The target is beta-barrel assembly machine subunit BamC from Aidingimonas, or possibly one domain of it.

Target sequence: MKGRFLIPSMLLMLAVTGCTTTPLPEQPRAQVMAVDAGAALQEAALMFADKGYVVRYADADLGRIDAERIGRPAYRVRLEVVEQGDRVLVSFSGRRGSQPIDPVSFDPLLAELQARLGRSP

Starting nanobody, numbered sequentially along its chain: QVQLAETGGGLVQPGGARTLSCAASESGFLYIPMGWYRQAPGKPRELVAEINHRGKATYGDSLKGRFTISRDNAANTVNLQMNNLAPEDTALYYCNALALSRYSLGLYWGQGTQVTVSS

All structures and binding effects described here are computed, not measured.

## Design 1

What happens when the nanobody takes E50Q in CDR2, with G106L and L107E in CDR3?

Result: The design underperforms in silico, leaving the starting sequence as the baseline. Originally, binder Glu50 rests against target Val54, Leu107 against target Arg56, and Gly106 grazes target Ala58. The variant has no reliable pose, so the loss cannot be traced to any one substitution.

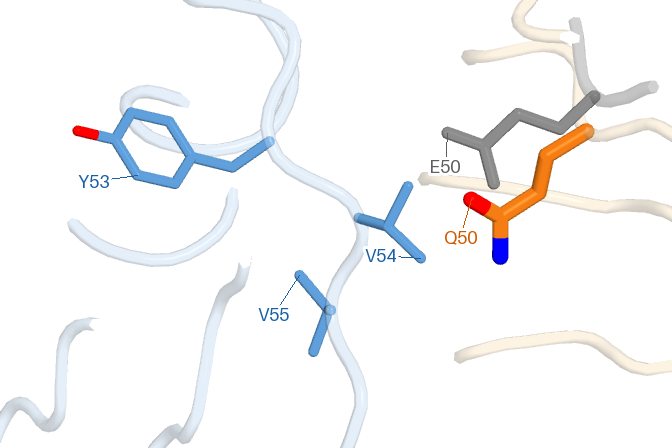
E50Q near target Tyr53, Val54 and Val55, with the old side chain gray, the new one orange and target residues blue. The close-ups each come from a single predicted structure, whose polar contacts are dashed; the text follows the consensus of the predictions, so the two can differ.

## Design 2

How does R54K in CDR2 fare alongside L100S and L105A in CDR3?

Result: Predicted binding is reduced, and the baseline stays. Binder Arg54 originally forms a salt bridge with target Asp50, while Leu100 covers target Gln42 and Leu46, and Leu105 meets target Ala45, Ala58 and Ile65. No dependable pose emerges. Lysine keeps the positive charge, but shrinking both leucines may remove too much nonpolar surface.

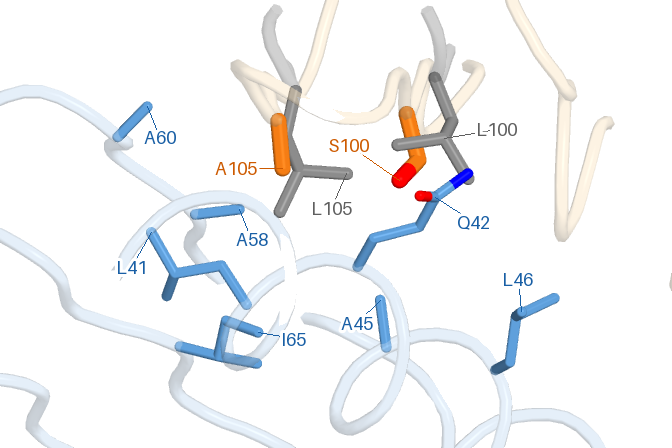
L105A and L100S with target Gln42, Ala45, Leu46, Ala58 and Ile65.

## Design 3

What does T58I do in CDR2?

Result: The modelled interface improves, and T58I enters the baseline. Threonine has no consistent partner, whereas isoleucine lies against target Gly52 and Val54. Exchanging a hydroxyl for more hydrocarbon probably suits this nonpolar spot at the start of a target strand.

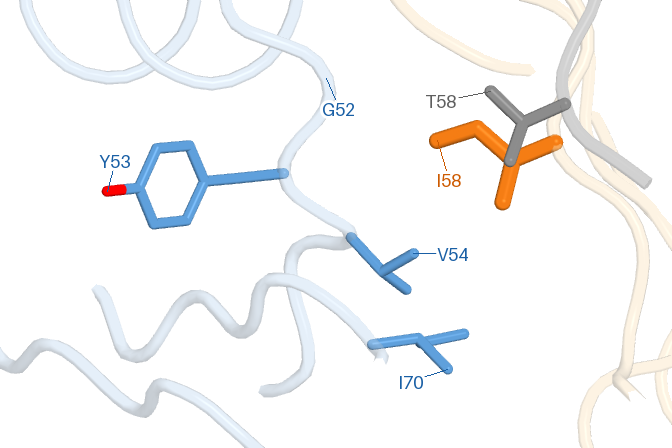
T58I beside target Gly52, Tyr53, Val54 and Ile70.

## Design 4

What is the effect of I32F in CDR1?

Result: The predicted effect is strongly negative, so isoleucine stays. Binder Ile32 sits against Ala45 and Leu46 on the target helix, but with phenylalanine the model finds no convincing pose. Both side chains are hydrophobic, which suggests that the ring's size or shape is the problem.

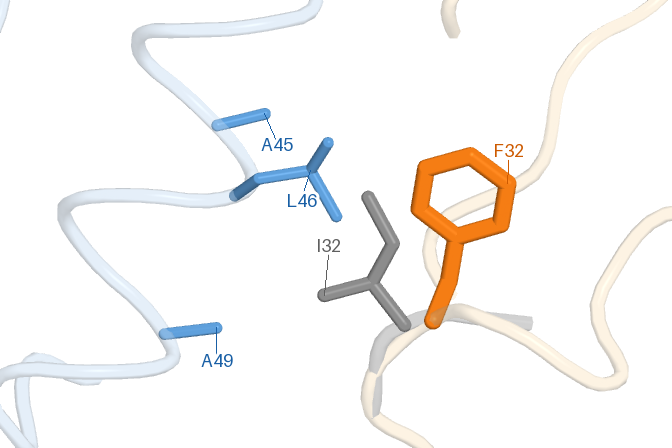
I32F, laid onto the earlier design's pose, near target Ala45, Leu46 and Ala49.

## Design 5

How does I32P in CDR1 combine with L100F and S104D in CDR3?

Result: This combination underperforms in silico and is dropped. Binder Pro32 keeps target Leu46 but gives up Ala45, which Phe100 picks up alongside Gln42 and Leu46. Asp104 lacks serine's faint touch on target Gln42. Elsewhere, binder Leu105 loses target Ala45, while Asn52 and Leu107 gain packing on target Ala49 and Arg56, respectively. These mixed changes reveal no clear cause.

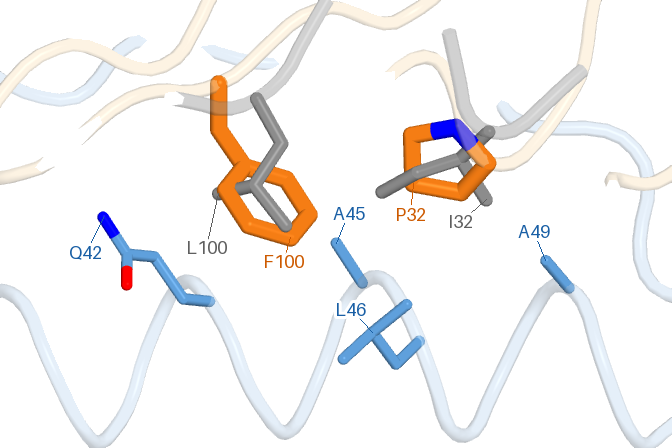
I32P and L100F with target Gln42, Ala45, Leu46 and Ala49.

## Design 6

What follows from H53Y in CDR2?

Result: Predicted binding is improved, and H53Y is carried forward. Histidine only brushes target Leu46 and Asp50, whereas tyrosine presses against both and hydrogen-bonds to Asp50. A longer aromatic side chain with a polar tip seems well matched to a helix face that places a leucine beside an acid.

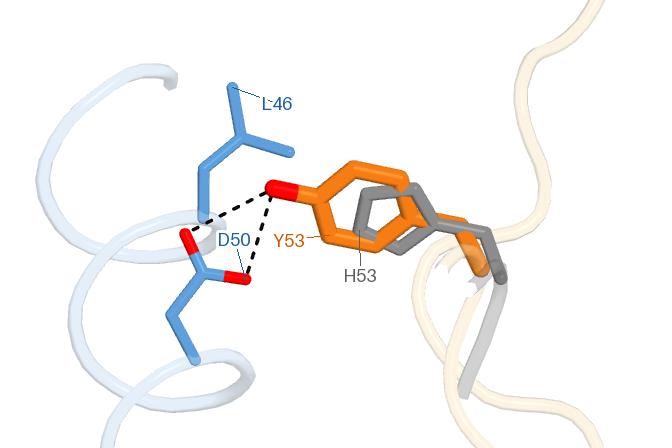
H53Y with target Leu46 and Asp50.

## Design 7

Where does R54Y in CDR2 lead when joined by S101Q and L107S in CDR3?

Result: The modelled interface deteriorates sharply, and the baseline stands. There, binder Arg54 pairs with target Asp50, Ser101 makes a backbone hydrogen bond to target Gln42, and Leu107 skims the target strand from Val55 to Tyr57. Tyrosine cannot form the salt bridge, but with three substitutions and no trustworthy pose, the cause remains open.

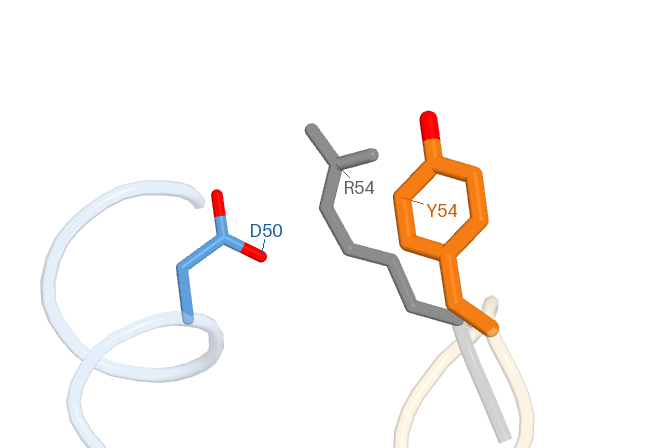
R54Y, laid onto the earlier design's pose, near target Asp50.

## Design 8

What do R54K and L100F do as a pair?

Result: The pair underperforms badly in silico, and neither is kept. Binder Lys54 preserves the salt bridge to target Asp50 but loses arginine's packing there. Phe100 holds target Gln42 but not Leu46. Although binder Leu105 gains target Ala58, both Ser101 and Arg102 lose their backbone hydrogen bonds to target Gln42. A shift of CDR3 on the helix may underlie the decline.

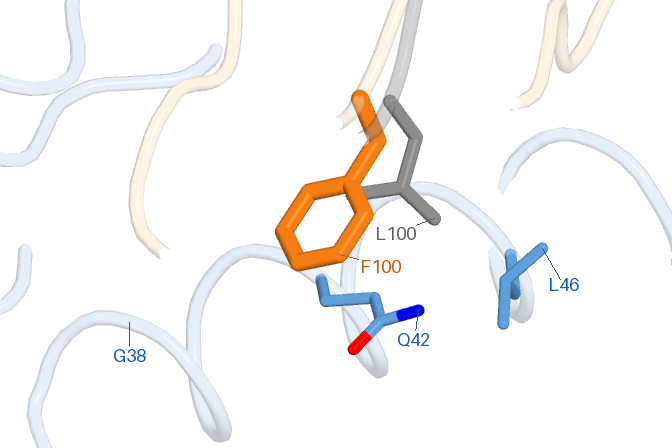
L100F near target Gly38, Gln42 and Leu46.

## Design 9

How does CDR3 respond to L100A, S104H and L107F?

Result: The predicted effect is negative, leaving the baseline as it is. Binder Phe107 turns a light touch into packing along target Val55 to Ala58, and Leu105 also gains Ala58. However, Ala100 reaches target Gln42 without Leu46, and His104 finds no stable partner. The backbone bonds from binder Ser101 and Arg102 to target Gln42 disappear, as does the hydrogen bond from framework Tyr37 to target Arg56. These losses may outweigh the added strand coverage.

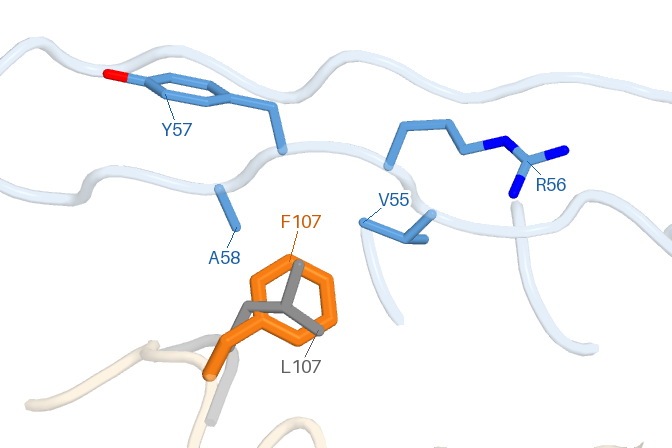
L107F along target Val55, Arg56, Tyr57 and Ala58.

## Design 10

What comes of N52Y in CDR2 together with L105M in CDR3?

Result: Predicted binding is greatly reduced, and both substitutions are discarded. In the baseline, binder Asn52 hydrogen-bonds to the backbone of target Ala49, and Leu105 nestles among target Leu41, Ala45 and Ile65. The variant's pose is uncertain. Tyrosine could crowd a short polar contact, or flexible methionine could fit less well than branched leucine.

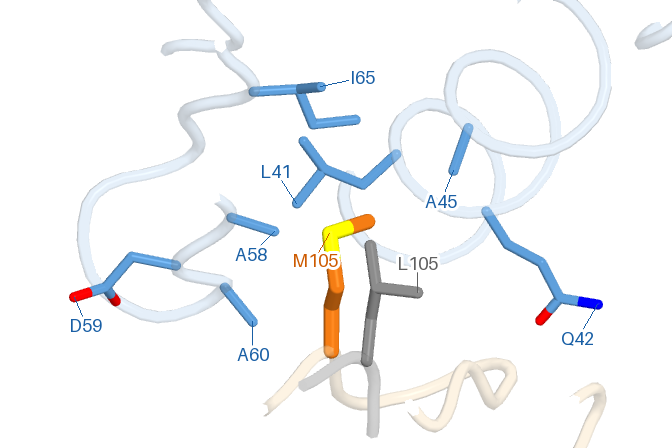
L105M among target Leu41, Ala45, Ala58 and Ile65.

## Design 11

What do G28S and P33L change in CDR1?

Result: The design outperforms the baseline in silico and replaces it. Binder residue 28 makes no lasting contact in either form. Leu33, unlike proline, reaches target Ala49 and Val55, spanning helix and strand. Binder Leu47 and Leu107 also gain target Ile70 and Tyr57, respectively, while Arg54 loses its packing on target Asp50. Leu33 is a plausible contributor, though the two substitutions are not separated.

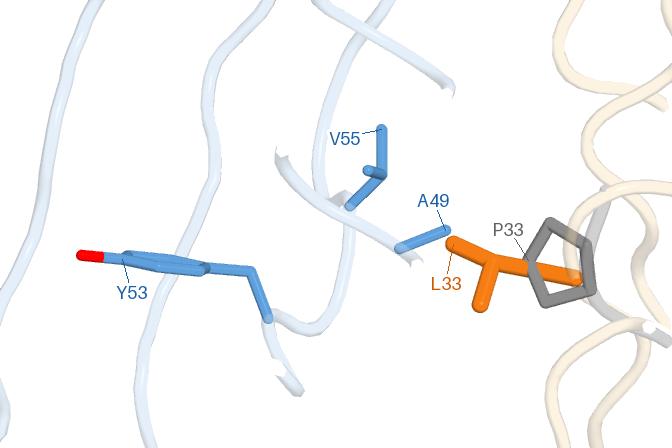
P33L with target Ala49, Tyr53 and Val55.

## Design 12

What is the outcome of Y53K and R54V in CDR2, plus Y103N in CDR3?

Result: Predicted binding is essentially unchanged, and the baseline is retained. Binder Lys53 merely grazes target Leu46, giving up tyrosine's packing and its hydrogen bond to target Asp50, and Val54 loses the salt bridge. Asn103 lightly touches target Asp36 and Gly38 as well as Gln42, and framework Leu47 gains target Val54. The contacts do not explain the tie, but it suggests that bonds to Asp50 are dispensable in this setting.

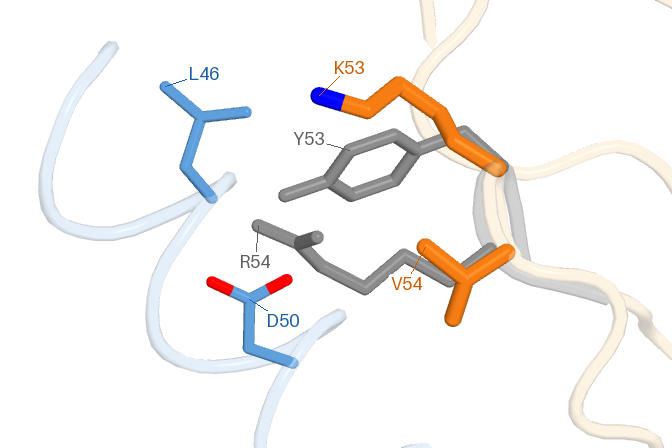
Y53K and R54V near target Leu46 and Asp50.

## Design 13

How does I32H affect the design?

Result: The modelled interface deteriorates severely, and the substitution is rejected. Binder Ile32 leans on target Leu46, while histidine yields no credible pose. Polar histidine and nonpolar phenylalanine both fare poorly here, pointing to a site with little room for an aromatic ring.

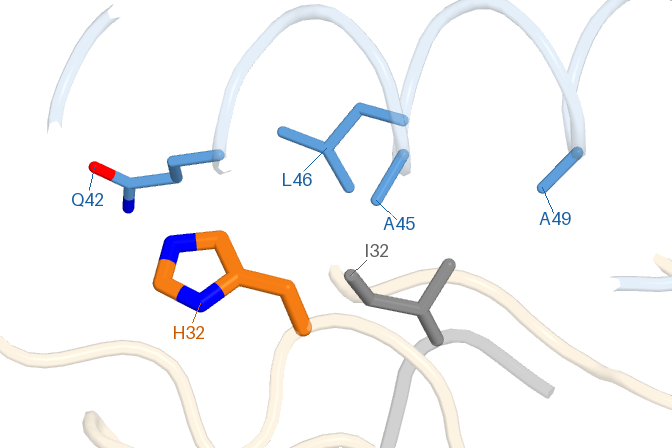
I32H near target Gln42, Ala45, Leu46 and Ala49.

## Design 14

What happens when I32P and L100F are combined with Y103D in CDR3?

Result: The predicted effect is positive, and all three join the baseline. Each keeps its predecessor's target partners: Pro32 meets Leu46, Phe100 covers Gln42 and Leu46, and Asp103 brushes Gln42. Binder Asn52 and Tyr53 gain packing on target Ala49, and Leu98 on target Ala45. Meanwhile, binder Ile58, Leu105 and Leu107 lose target Val54, Ala45 and Tyr57, respectively.

The binder may be settling closer to the helix. Since I32P and L100F also appear in Design 5, their value may depend on the surrounding sequence, or the gain may come from Y103D.

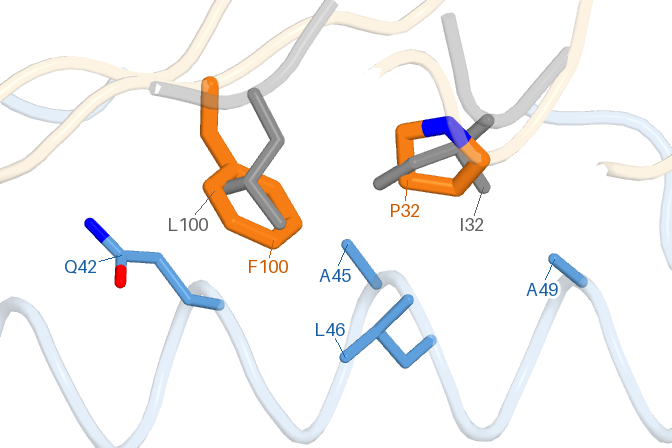
I32P and L100F beside target Gln42, Ala45, Leu46 and Ala49.

## Design 15

What does G55L bring to CDR2?

Result: The design performs about the same in silico, and glycine stays. Neither residue at binder position 55 engages the target consistently, so the added hydrophobic surface apparently has nothing to cover.

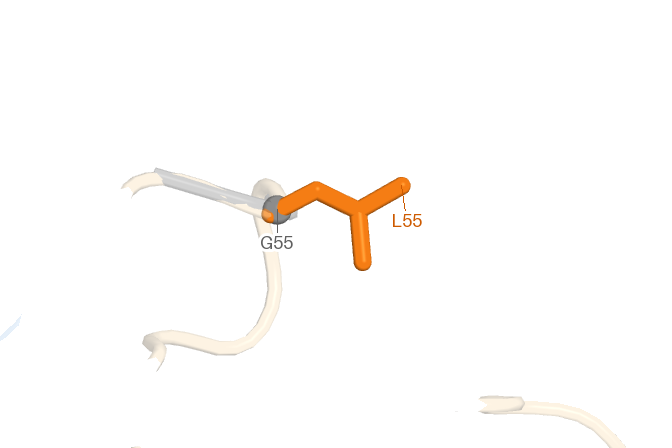
G55L, with no target residue close enough to be drawn.

## Design 16

What is the effect of S28N in CDR1?

Result: The predicted effect is neutral, so the baseline keeps serine. Neither small polar side chain has a regular target partner, consistent with a position outside the interface.

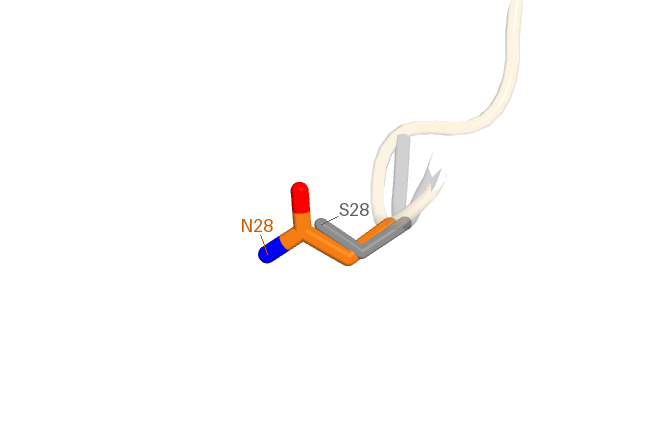
S28N, with no target residue near enough to show.

## Design 17

How does L33Q fare in CDR1?

Result: The modelled interface holds roughly steady, and leucine is retained. Binder Gln33 keeps the packing on target Ala49 and Val55 and adds hydrogen bonds to the backbone of target Tyr53 and Val55. Binder Ile58 also regains target Val54. The new bonds may only repay the cost of stripping water from the amide.

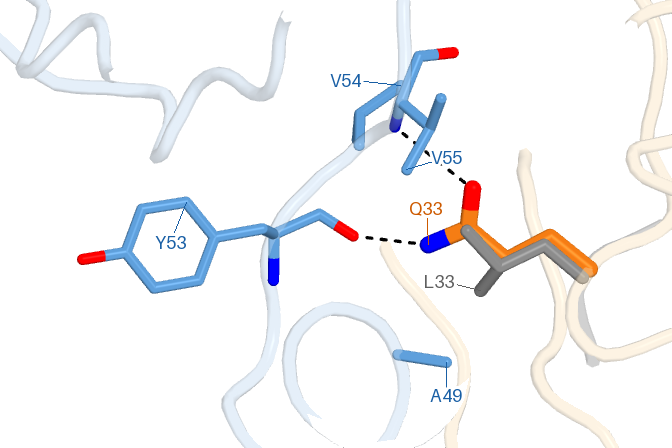
L33Q with target Ala49, Tyr53, Val54 and Val55.

## Design 18

What does I58V do in CDR2?

Result: Predicted binding barely moves, and isoleucine stays. Valine trades contact with target Gly52 for target Val54 and Ile70, while binder Leu105 loses target Ala58. Either branched hydrophobic side chain seems to serve.

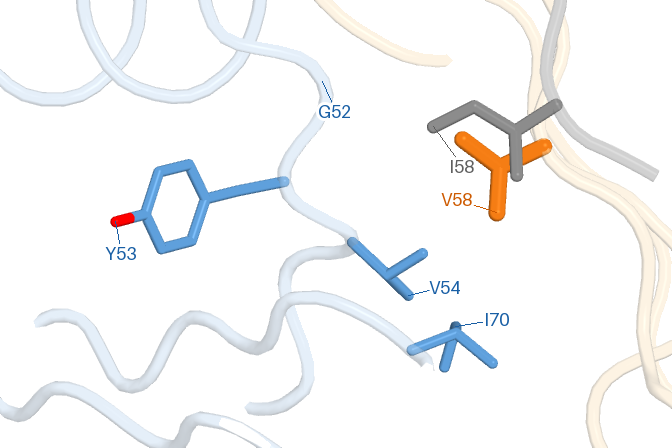
I58V near target Gly52, Tyr53, Val54 and Ile70.

## What this target wants

Design 14 is the best overall. It carries G28S, I32P, P33L, H53Y, T58I, L100F and Y103D, has a confidently modelled interface, and far outperforms the starting nanobody in silico.

Final sequence: QVQLAETGGGLVQPGGARTLSCAASESSFLYPLMGWYRQAPGKPRELVAEINYRGKAIYGDSLKGRFTISRDNAANTVNLQMNNLAPEDTALYYCNALAFSRDSLGLYWGQGTQVTVSS

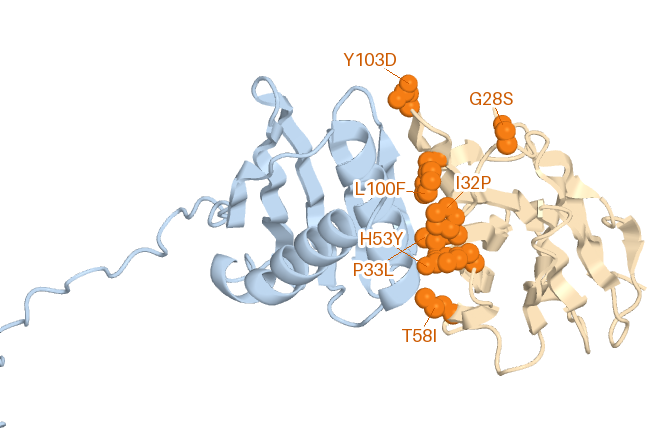
The whole final complex, with the target pale blue, the binder pale orange and side chains that differ from the start as orange spheres.

The predictions favor a binder that covers the target helix from Leu41 to Asp50 and the neighboring strand. Against the helix, they favor compact isoleucine or proline at binder position 32, tyrosine over histidine at 53, and leucine or, depending on context, phenylalanine at 100. Leucine or glutamine at 33 spans helix and strand, while isoleucine or valine suits 58.

The best design also retains Asn52 against target Ala49, Leu105 against target Leu41 and Ile65, and Leu98 across target Ala45 and Val55. Binder Tyr37 and Leu107 engage target Arg56, and Glu50 meets target Val54, though none of these roles is tested alone. The salt bridge from binder Arg54 appears optional in at least one setting, and positions 28 and 55 show little preference among the residues tried.

The predictions argue most directly against aromatic rings at binder position 32. They also caution against combinations that shrink the CDR3 leucines at 100 and 105 or disrupt the backbone hydrogen bonds from Ser101 and Arg102 to target Gln42.